# A minibinder against a gammaproteobacterial plasmid stabilization protein

Target sequence: MVIVWSKPAREDLHSIHQFIARDSKLYANRVTQDILAKVDVLATMPRLGRTVSEIGEENVREIGMYSYRILYELIGETVYIHGVIHKRRDFKHEDLQR

Starting binder sequence: SARILVEKALSNLRARGAKLSKKDIRLIRKAIKRIVKSGMTNFVVRFKIGGKTYAIEVNAKKESVEAQEVHSVEALLRPQ

Computed backbone of the complex, before any changes:
């Protein structure tokens, strides 16, 4: 399968990097690289994550990394990354980029 | 059009030494066409070919495509 990063998801990752980089650029790079690497695993293990309970759809799923939720959707042979949000933030139907 | 973006993506990948199978070409074409049809104009496709990961940055408004092999510096961290 292929991984597609939406613009909002890329903006989320950029914001995470900038937030961490205020304290350590090295750690910011490590966190964002680890998130990218975990997302890339979804190309071979697309159902690794669990369903997003807020949404309740089988193909709308999430994986965790650090304190973040990585929200994705399985669409045919594509893994579509909707966003990367903090674990305490809810994800809503209007946040789906359809 | 999505066909132009696909052709540019394939050309860029080949210029980087990627050896594209028929399956690789079909997957890239389907992904770009689906996303462009949904109205999205700026996105990144990440794809593994021959054990290497490539990132294909697409800007549909500018009709620009940039492909690169992913290393420690990721295209996703670039400013918008």
């Amino acid at each position: 399968m292929v991984i597609v990063w939406s613009k909002p998801a890329r903006e989320d990752l950029h914001s995470i990097h900038q937030f961490i980089a205020r304290d350590s650029k090295l750690y910011a790079n490590r966190v964002t690289q680890d998130i990218l690497a975990k997302v890339d695993v979804l190309a071979t293990m697309p159902r690794l994550g669990r369903t997003v309970s807020e949404i309740g759809e089988e193909n709308v799923r999430e994986i965790g990394m650090y304190s973040y939720r990585i929200l994705y959707e399985l669409i045919g042979e594509t893994v579509y990354i909707h966003g990367v949000i903090h674990k305490r933030r809810d994800f809503k139907h209007e946040d789906l980029q359809r | 059009s999505a066909r132009i973006l696909v052709e540019k993506a394939l050309s860029n990948l080949r210029a980087r030494g990627a050896k594209l199978s028929k399956k690789d070409i079909r997957l890239i074409r389907k992904a770009i066409k689906r996303i462009v049809k949904s109205g999205m104009t700026n996105f990144v496709v990440r794809f593994k070919i021959g054990g290497k990961t490539y990132a294909i940055e697409v800007n549909a408004k500018k009709e620009s495509v940039e492909a690169q092999e992913v290393h420690s510096v990721e295209a996703l961290l670039r400013p918008q």

The target was a plasmid stabilization protein from Gammaproteobacteria, or possibly one domain of it. The site centered on its N-terminal strand, Val2 to Ser6. On one side lay a helical surface bearing Lys7, Arg10, Leu13, His14, His17, Thr32, Gln33, Leu36 and Asp40. On the other lay Ile75, Glu77 and Tyr80, along with the C-terminal Gln97 and Arg98.

The 80-residue binder paired its first strand with the target's N-terminal strand, set its third helix against the helical surface and placed its second helix on the Tyr80 side. All structures and effects on binding described here were predicted by computation, and none was measured at the bench. Each variant was compared with the parent sequence, meaning the best design up to that point.

## The paired strand and its flanking helices

Leu27Tyr, in the binder's second helix, gave a large predicted loss of binding. Leu27 had rested against Glu77 in a target loop. The tyrosine variant could not be placed reliably on the target, so there were no new contacts to interpret. The longer, rigid ring may have been hard to accommodate there.

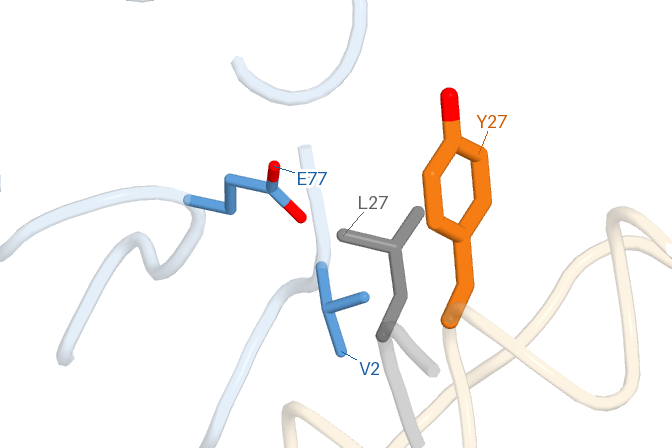
Leu27Tyr is shown with the old side chain in gray, the new one in orange, and target Val2 and Glu77 in blue. Dashes in these pictures mark polar contacts in a single prediction; the text follows the consensus of the predictions, so the two can differ.

Leu76Arg, in the third helix, was predicted to impair binding severely. The leucine had nestled among target Trp5, Arg10, Leu13 and Leu36, whereas arginine yielded no trustworthy model of the complex. A positive charge was probably ill suited to a largely hydrophobic patch already bordered by an arginine.

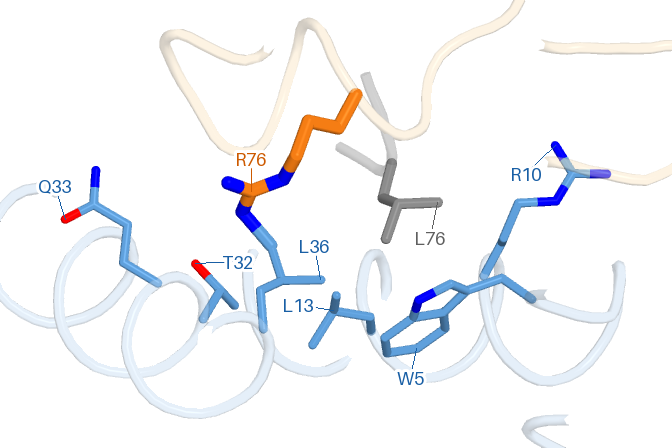
Leu76Arg is shown with target Trp5, Arg10, Leu13, Thr32, Gln33 and Leu36.

With Arg46Tyr, in the first strand, predicted affinity was far lower. Arg46 had paired its backbone with target Ile3, lain against Trp5 and formed a salt bridge with Asp40. The variant's binding mode was uncertain, but tyrosine may have been unable to cover the nonpolar surface and engage Asp40 at the same time.

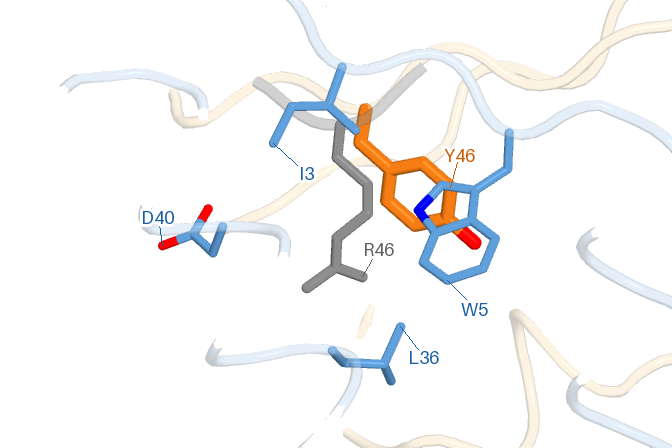
Arg46Tyr appears beside target Ile3, Trp5, Leu36 and Asp40.

Ala75Val, in the third helix, produced a large predicted gain. Alanine had made no consistent contact with the target, while valine formed a backbone hydrogen bond to target Arg10. Elsewhere, binder Arg46 gained contact with target Leu36, binder Leu77 with target His14, and binder Gln80 with target Arg10. Since a valine side chain cannot form hydrogen bonds, the effect was probably indirect, perhaps a change in how the helix sat. The mutation entered the parent sequence.

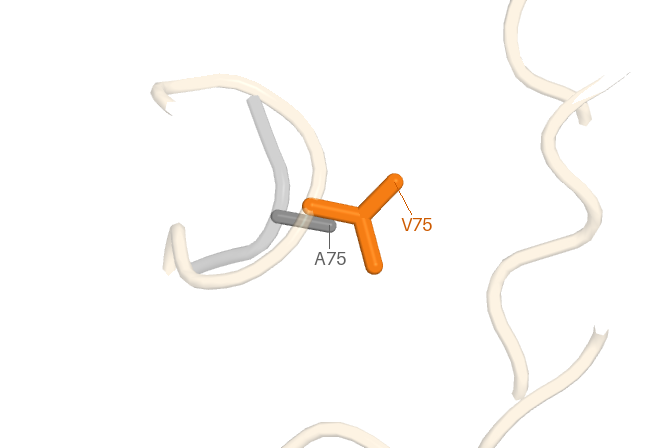
Ala75Val is shown in close-up, with no target residue near enough to be drawn.

Leu77Lys lowered predicted affinity. This third-helix leucine had covered target Leu13, His14 and His17 and made a backbone hydrogen bond to His14, but lysine only grazed target Arg10. Binder Leu76 and Pro79 picked up contacts with target Arg10 and Glu11, respectively. However, binder Val75 and Gln80 lost their interactions with Arg10, and binder Arg46 left target Leu36. The helical surface appeared to prefer a nonpolar partner here.

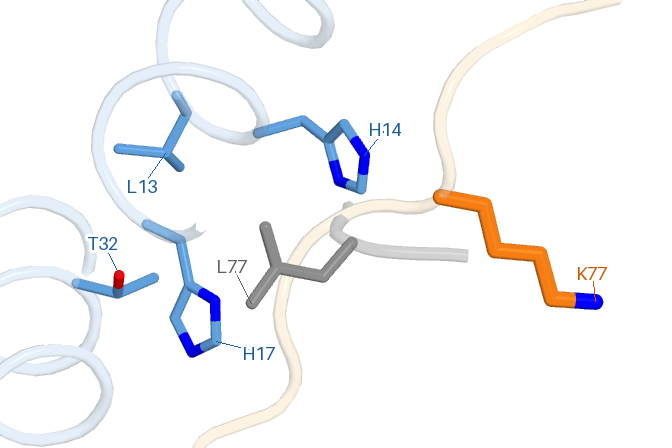
Leu77Lys is drawn with target Leu13, His14, His17 and Thr32.

A large predicted loss followed Val44Leu, in the first strand. Leucine kept the backbone hydrogen bond with target Trp5 and the packing against Arg10, and it also pressed against Trp5. Binder Leu76 gained contact with target Arg10, but binder Met40 lost target Ser6 and binder Arg46 lost target Leu36. The extra bulk may have disturbed the fit on either side, even as local contact grew.

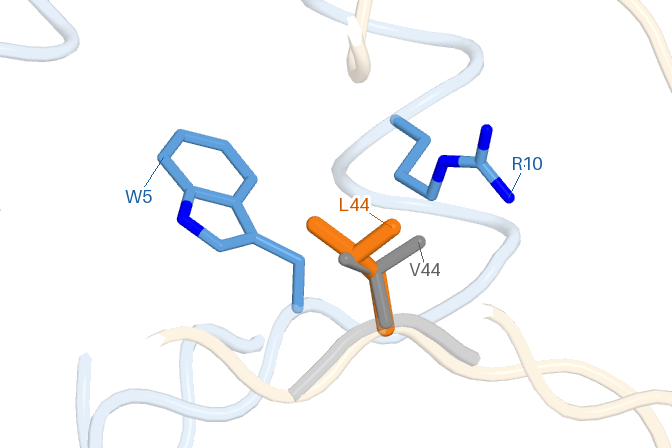
Val44Leu is shown next to target Trp5 and Arg10.

Leu76Gly was predicted to weaken binding greatly. Packing against target Trp5, Leu13 and Leu36 disappeared, leaving only a faint touch on Arg10. Binder Leu77 traded target His14 and His17 for Leu36, binder Pro79 met target His14, and binder Val75 lost its hydrogen bond. Together with Leu76Arg, this suggested that the patch needed hydrophobic filling, although glycine may also have loosened the helix.

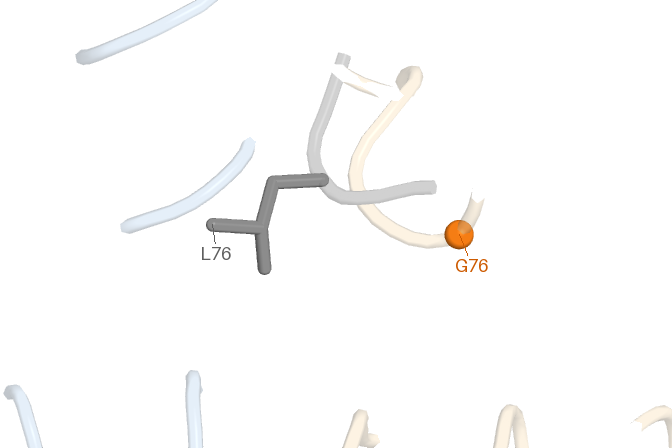
Leu76Gly is shown with the old binder laid onto the new pose and no target residue close enough to draw.

## The loop before the third helix and the strand's side chains

Ser72Gly, in the loop leading into the third helix, was predicted to improve binding. Serine had only brushed target Gln33 and Leu36, and glycine remained at the fringe of Leu36. The contacts did not explain the gain. Glycine permits backbone angles that other residues disfavor, which may have eased the turn into the helix. Ser72Gly joined Ala75Val in the parent sequence.

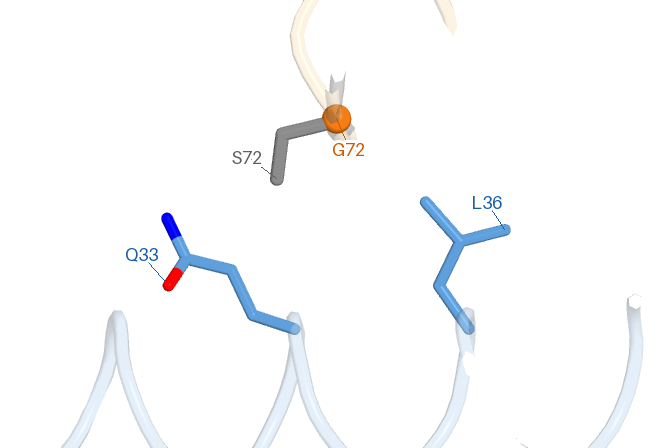
Ser72Gly appears with target Gln33 and Leu36.

Predicted affinity fell sharply with Arg46Glu. In this parent sequence, the arginine had paired with target Ile3, contacted Leu36 and formed its salt bridge with Asp40. No dependable bound arrangement emerged for glutamate. Charge reversal was a likely cause, since it would have replaced attraction to Asp40 with repulsion.

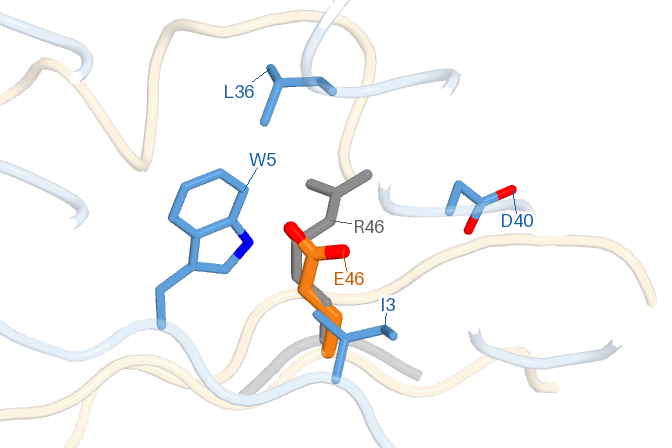
Arg46Glu is drawn alongside target Ile3, Trp5, Leu36 and Asp40.

Val44Ile brought a predicted loss. Like valine, isoleucine bonded to the backbone of target Trp5 and lay against Arg10, so the contacts offered no explanation. Both leucine and isoleucine are one carbon larger than valine, which suggested limited room here. Isoleucine's strand-favoring beta branch may have accounted for its milder penalty.

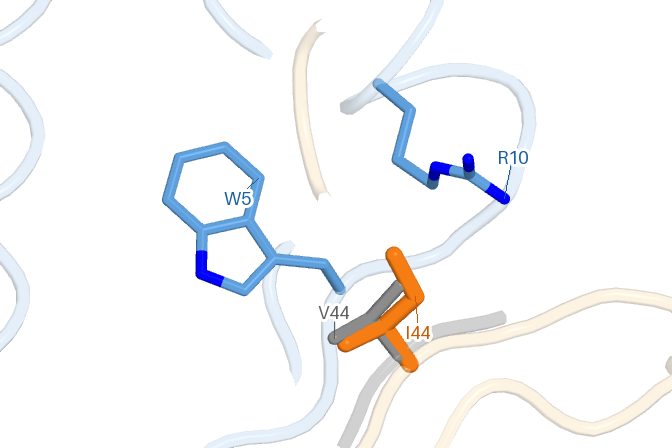
Val44Ile is shown beside target Trp5 and Arg10.

## The second helix and the edges of the site

For Ile35Ala, in the second helix, predicted affinity was higher. Isoleucine had packed against target Val4 and Tyr80, whereas alanine scarcely reached Tyr80. In exchange, binder Arg34 gained contact with target Tyr80, and binder Ser38 with target Arg98. The smaller side chain may have let these neighbors settle closer to the target. The parent sequence became Ile35Ala/Ser72Gly/Ala75Val.

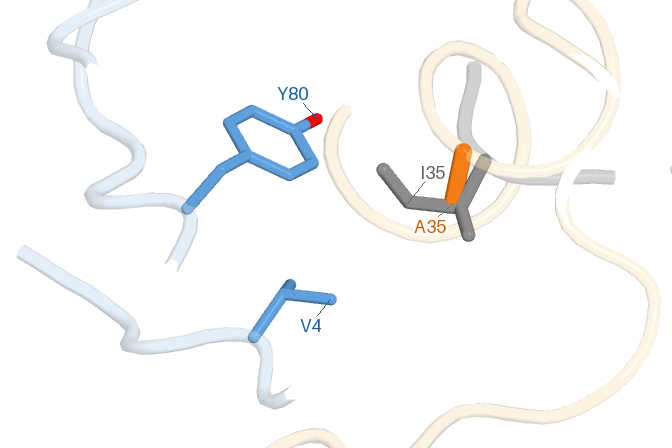
Ile35Ala is drawn with target Val4 and Tyr80.

Glu57Phe, in the second strand, was predicted to impair binding. The glutamate's salt bridge with target Arg10 gave way to a marginal contact. Binder Val75 also lost its hydrogen bond to Arg10 and binder Val45 lost target Val4, although binder Leu76 gained contact with Arg10. An aromatic ring can stack on arginine, but here it seemed a poor substitute for a negative charge.

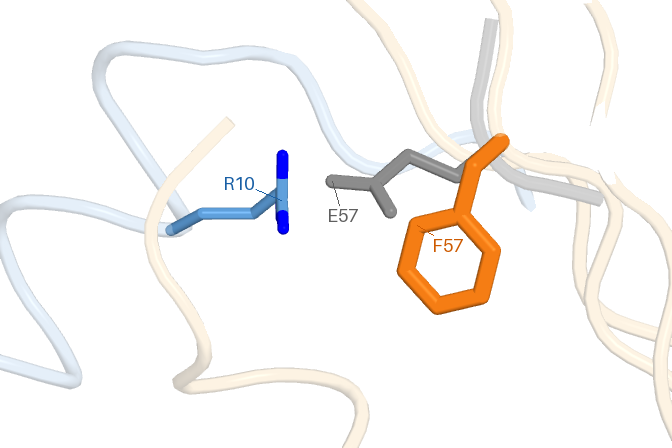
Glu57Phe appears next to target Arg10.

Lys30Arg, in the second helix, left predicted affinity essentially unchanged. Lysine had hardly reached target Tyr80, while arginine formed a salt bridge with target Glu77. Binder Gln80 meanwhile lost its packing against target Arg10. The changes may have offset each other, or a peripheral ion pair may have been worth little in competition with water. The parent sequence kept lysine.

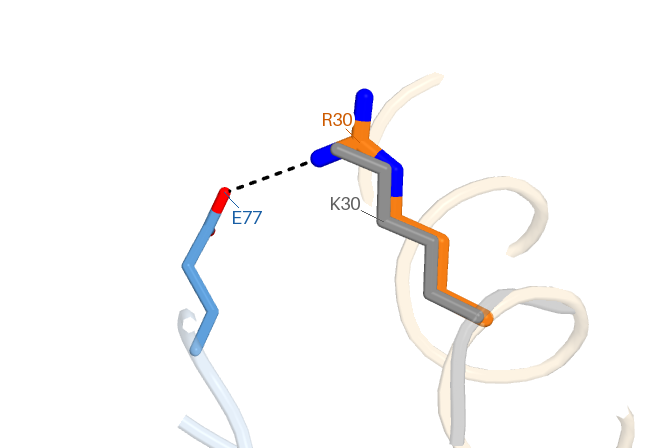
Lys30Arg is shown with target Glu77.

Ser38Ala made no appreciable difference to predicted binding and was not retained. Both residues, late in the second helix, lay against target Arg98. The serine hydroxyl therefore seemed to contribute little to that contact.

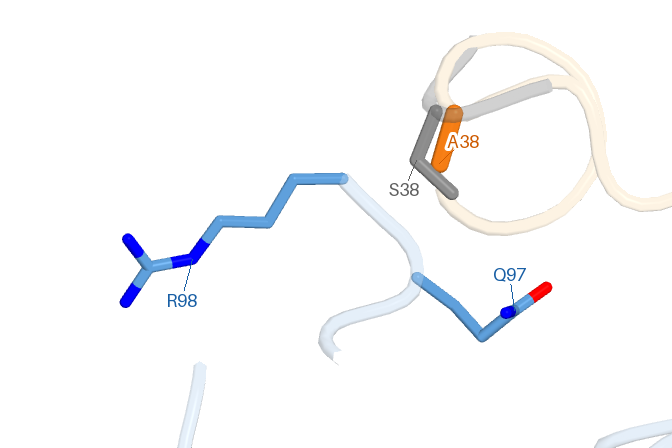
Ser38Ala is drawn near target Gln97 and Arg98.

Val73Phe, in the third helix, was predicted to be about neutral. Valine had contacted target Gln33 and Leu36, while phenylalanine spread over Asn29, Thr32 and Gln33. Trading a hydrophobic partner for a broader, more polar surface apparently brought no net benefit, and valine stayed.

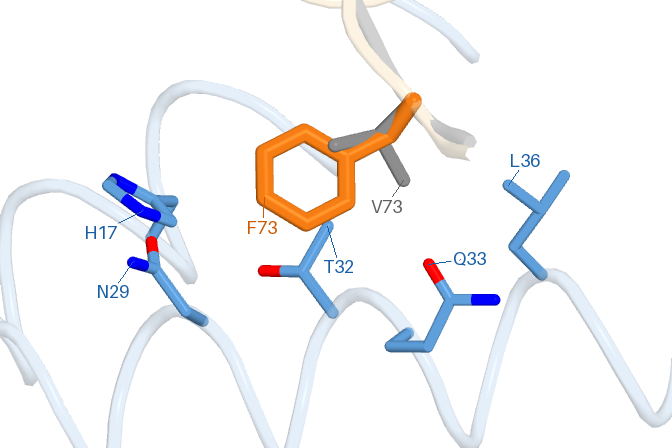
Val73Phe appears with target His17, Asn29, Thr32, Gln33 and Leu36.

## The ends of the paired strand and the surface around target Leu36

With Phe47Val, in the first strand, predicted affinity stayed about level. Valine still contacted target Val2. Binder Leu27 also reached Val2 and binder Arg46 gained target Trp5, while binder Val45 lost target Val4. An aromatic ring seemed unnecessary at this position, but the mutation was not carried forward.

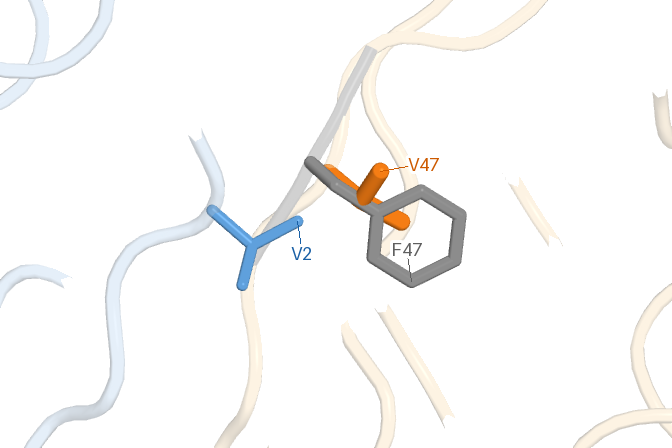
Phe47Val is shown beside target Val2.

Asn42Asp, toward the other end of that strand, gave neither a clear predicted gain nor a loss. The backbone hydrogen bond and packing with target Lys7 persisted, while binder Gln80 lost its packing against target Arg10. No salt bridge to the lysine appeared, consistent with a position that acted largely through its backbone. Asparagine remained in the parent sequence.

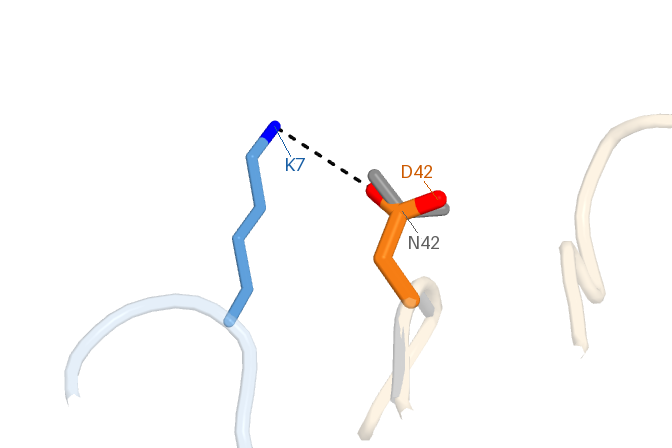
Asn42Asp is drawn with target Lys7.

Arg46Trp was predicted to bind about as well as the parent sequence and was not adopted. Tryptophan kept the backbone pairing with target Ile3, packed against Ile3, Trp5 and Leu36, and replaced the Asp40 salt bridge with a hydrogen bond. Binder Leu27 gained target Val2, binder Leu77 formed a backbone hydrogen bond to target His14, and binder Leu76 exchanged target Leu36 for Arg10. Binder Val45 lost target Val2 and Val4. The indole may have combined packing and hydrogen bonding in a geometry unavailable to tyrosine, although tyrosine had been tried in an earlier parent sequence.

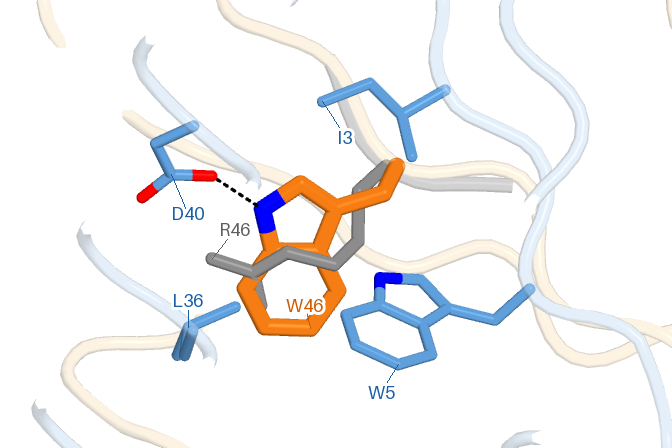
Arg46Trp appears alongside target Ile3, Trp5, Leu36 and Asp40.

Gly72Ile caused a large predicted loss. Where glycine had only skimmed target Leu36, isoleucine packed against Gln33, and binder Leu76 gained contact with target Arg10. These added contacts did not account for the result. Glycine's advantage over both serine and isoleucine suggested that the loop benefited from backbone freedom or minimal bulk.

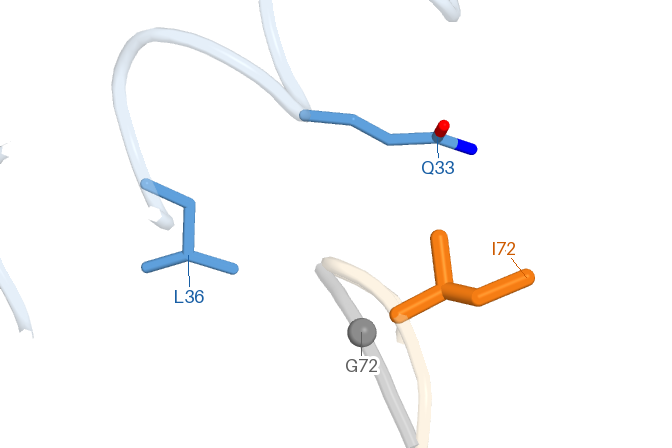
Gly72Ile is shown with target Gln33 and Leu36.

## The interface as a whole

The best design was Ile35Ala/Ser72Gly/Ala75Val. Its predicted affinity was far higher than that of the starting binder, and its interface was modelled with confidence.

Final binder sequence: SARILVEKALSNLRARGAKLSKKDIRLIRKAIKRAVKSGMTNFVVRFKIGGKTYAIEVNAKKESVEAQEVHGVEVLLRPQ

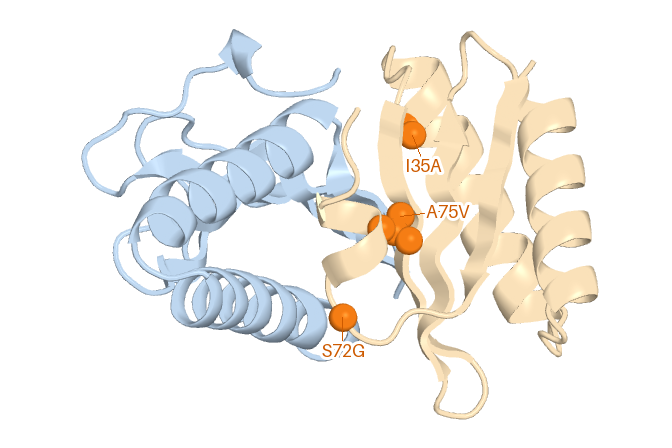
The whole final complex is shown with the target in pale blue, the binder in pale orange and the side chains that differ from the start as orange spheres.

The predictions favored a binder strand whose positions 42, 44 and 46 paired with the backbone of target Lys7, Trp5 and Ile3. Valine suited position 44. Position 46 did best with arginine or tryptophan, which both covered nonpolar surface and engaged target Asp40. On the helical side, the predictions favored binder Leu76 against target Trp5, Leu13 and Leu36, binder Leu77 against target Leu13, His14 and His17, and the acidic binder Glu57 opposite target Arg10.

Around these anchors, the preferred binder residues were Val75, Gly72 and Ala35, probably because they helped their neighbors fit. The substitutions tried at binder positions 30, 38, 42, 47 and 73 mattered little. The predictions argued against enlarging binder position 44 or 72, placing a positive charge at 76 or 77, removing the side chain at 76, replacing the acid at 57 with phenylalanine, and introducing glutamate at 46 or tyrosine at 27 or 46.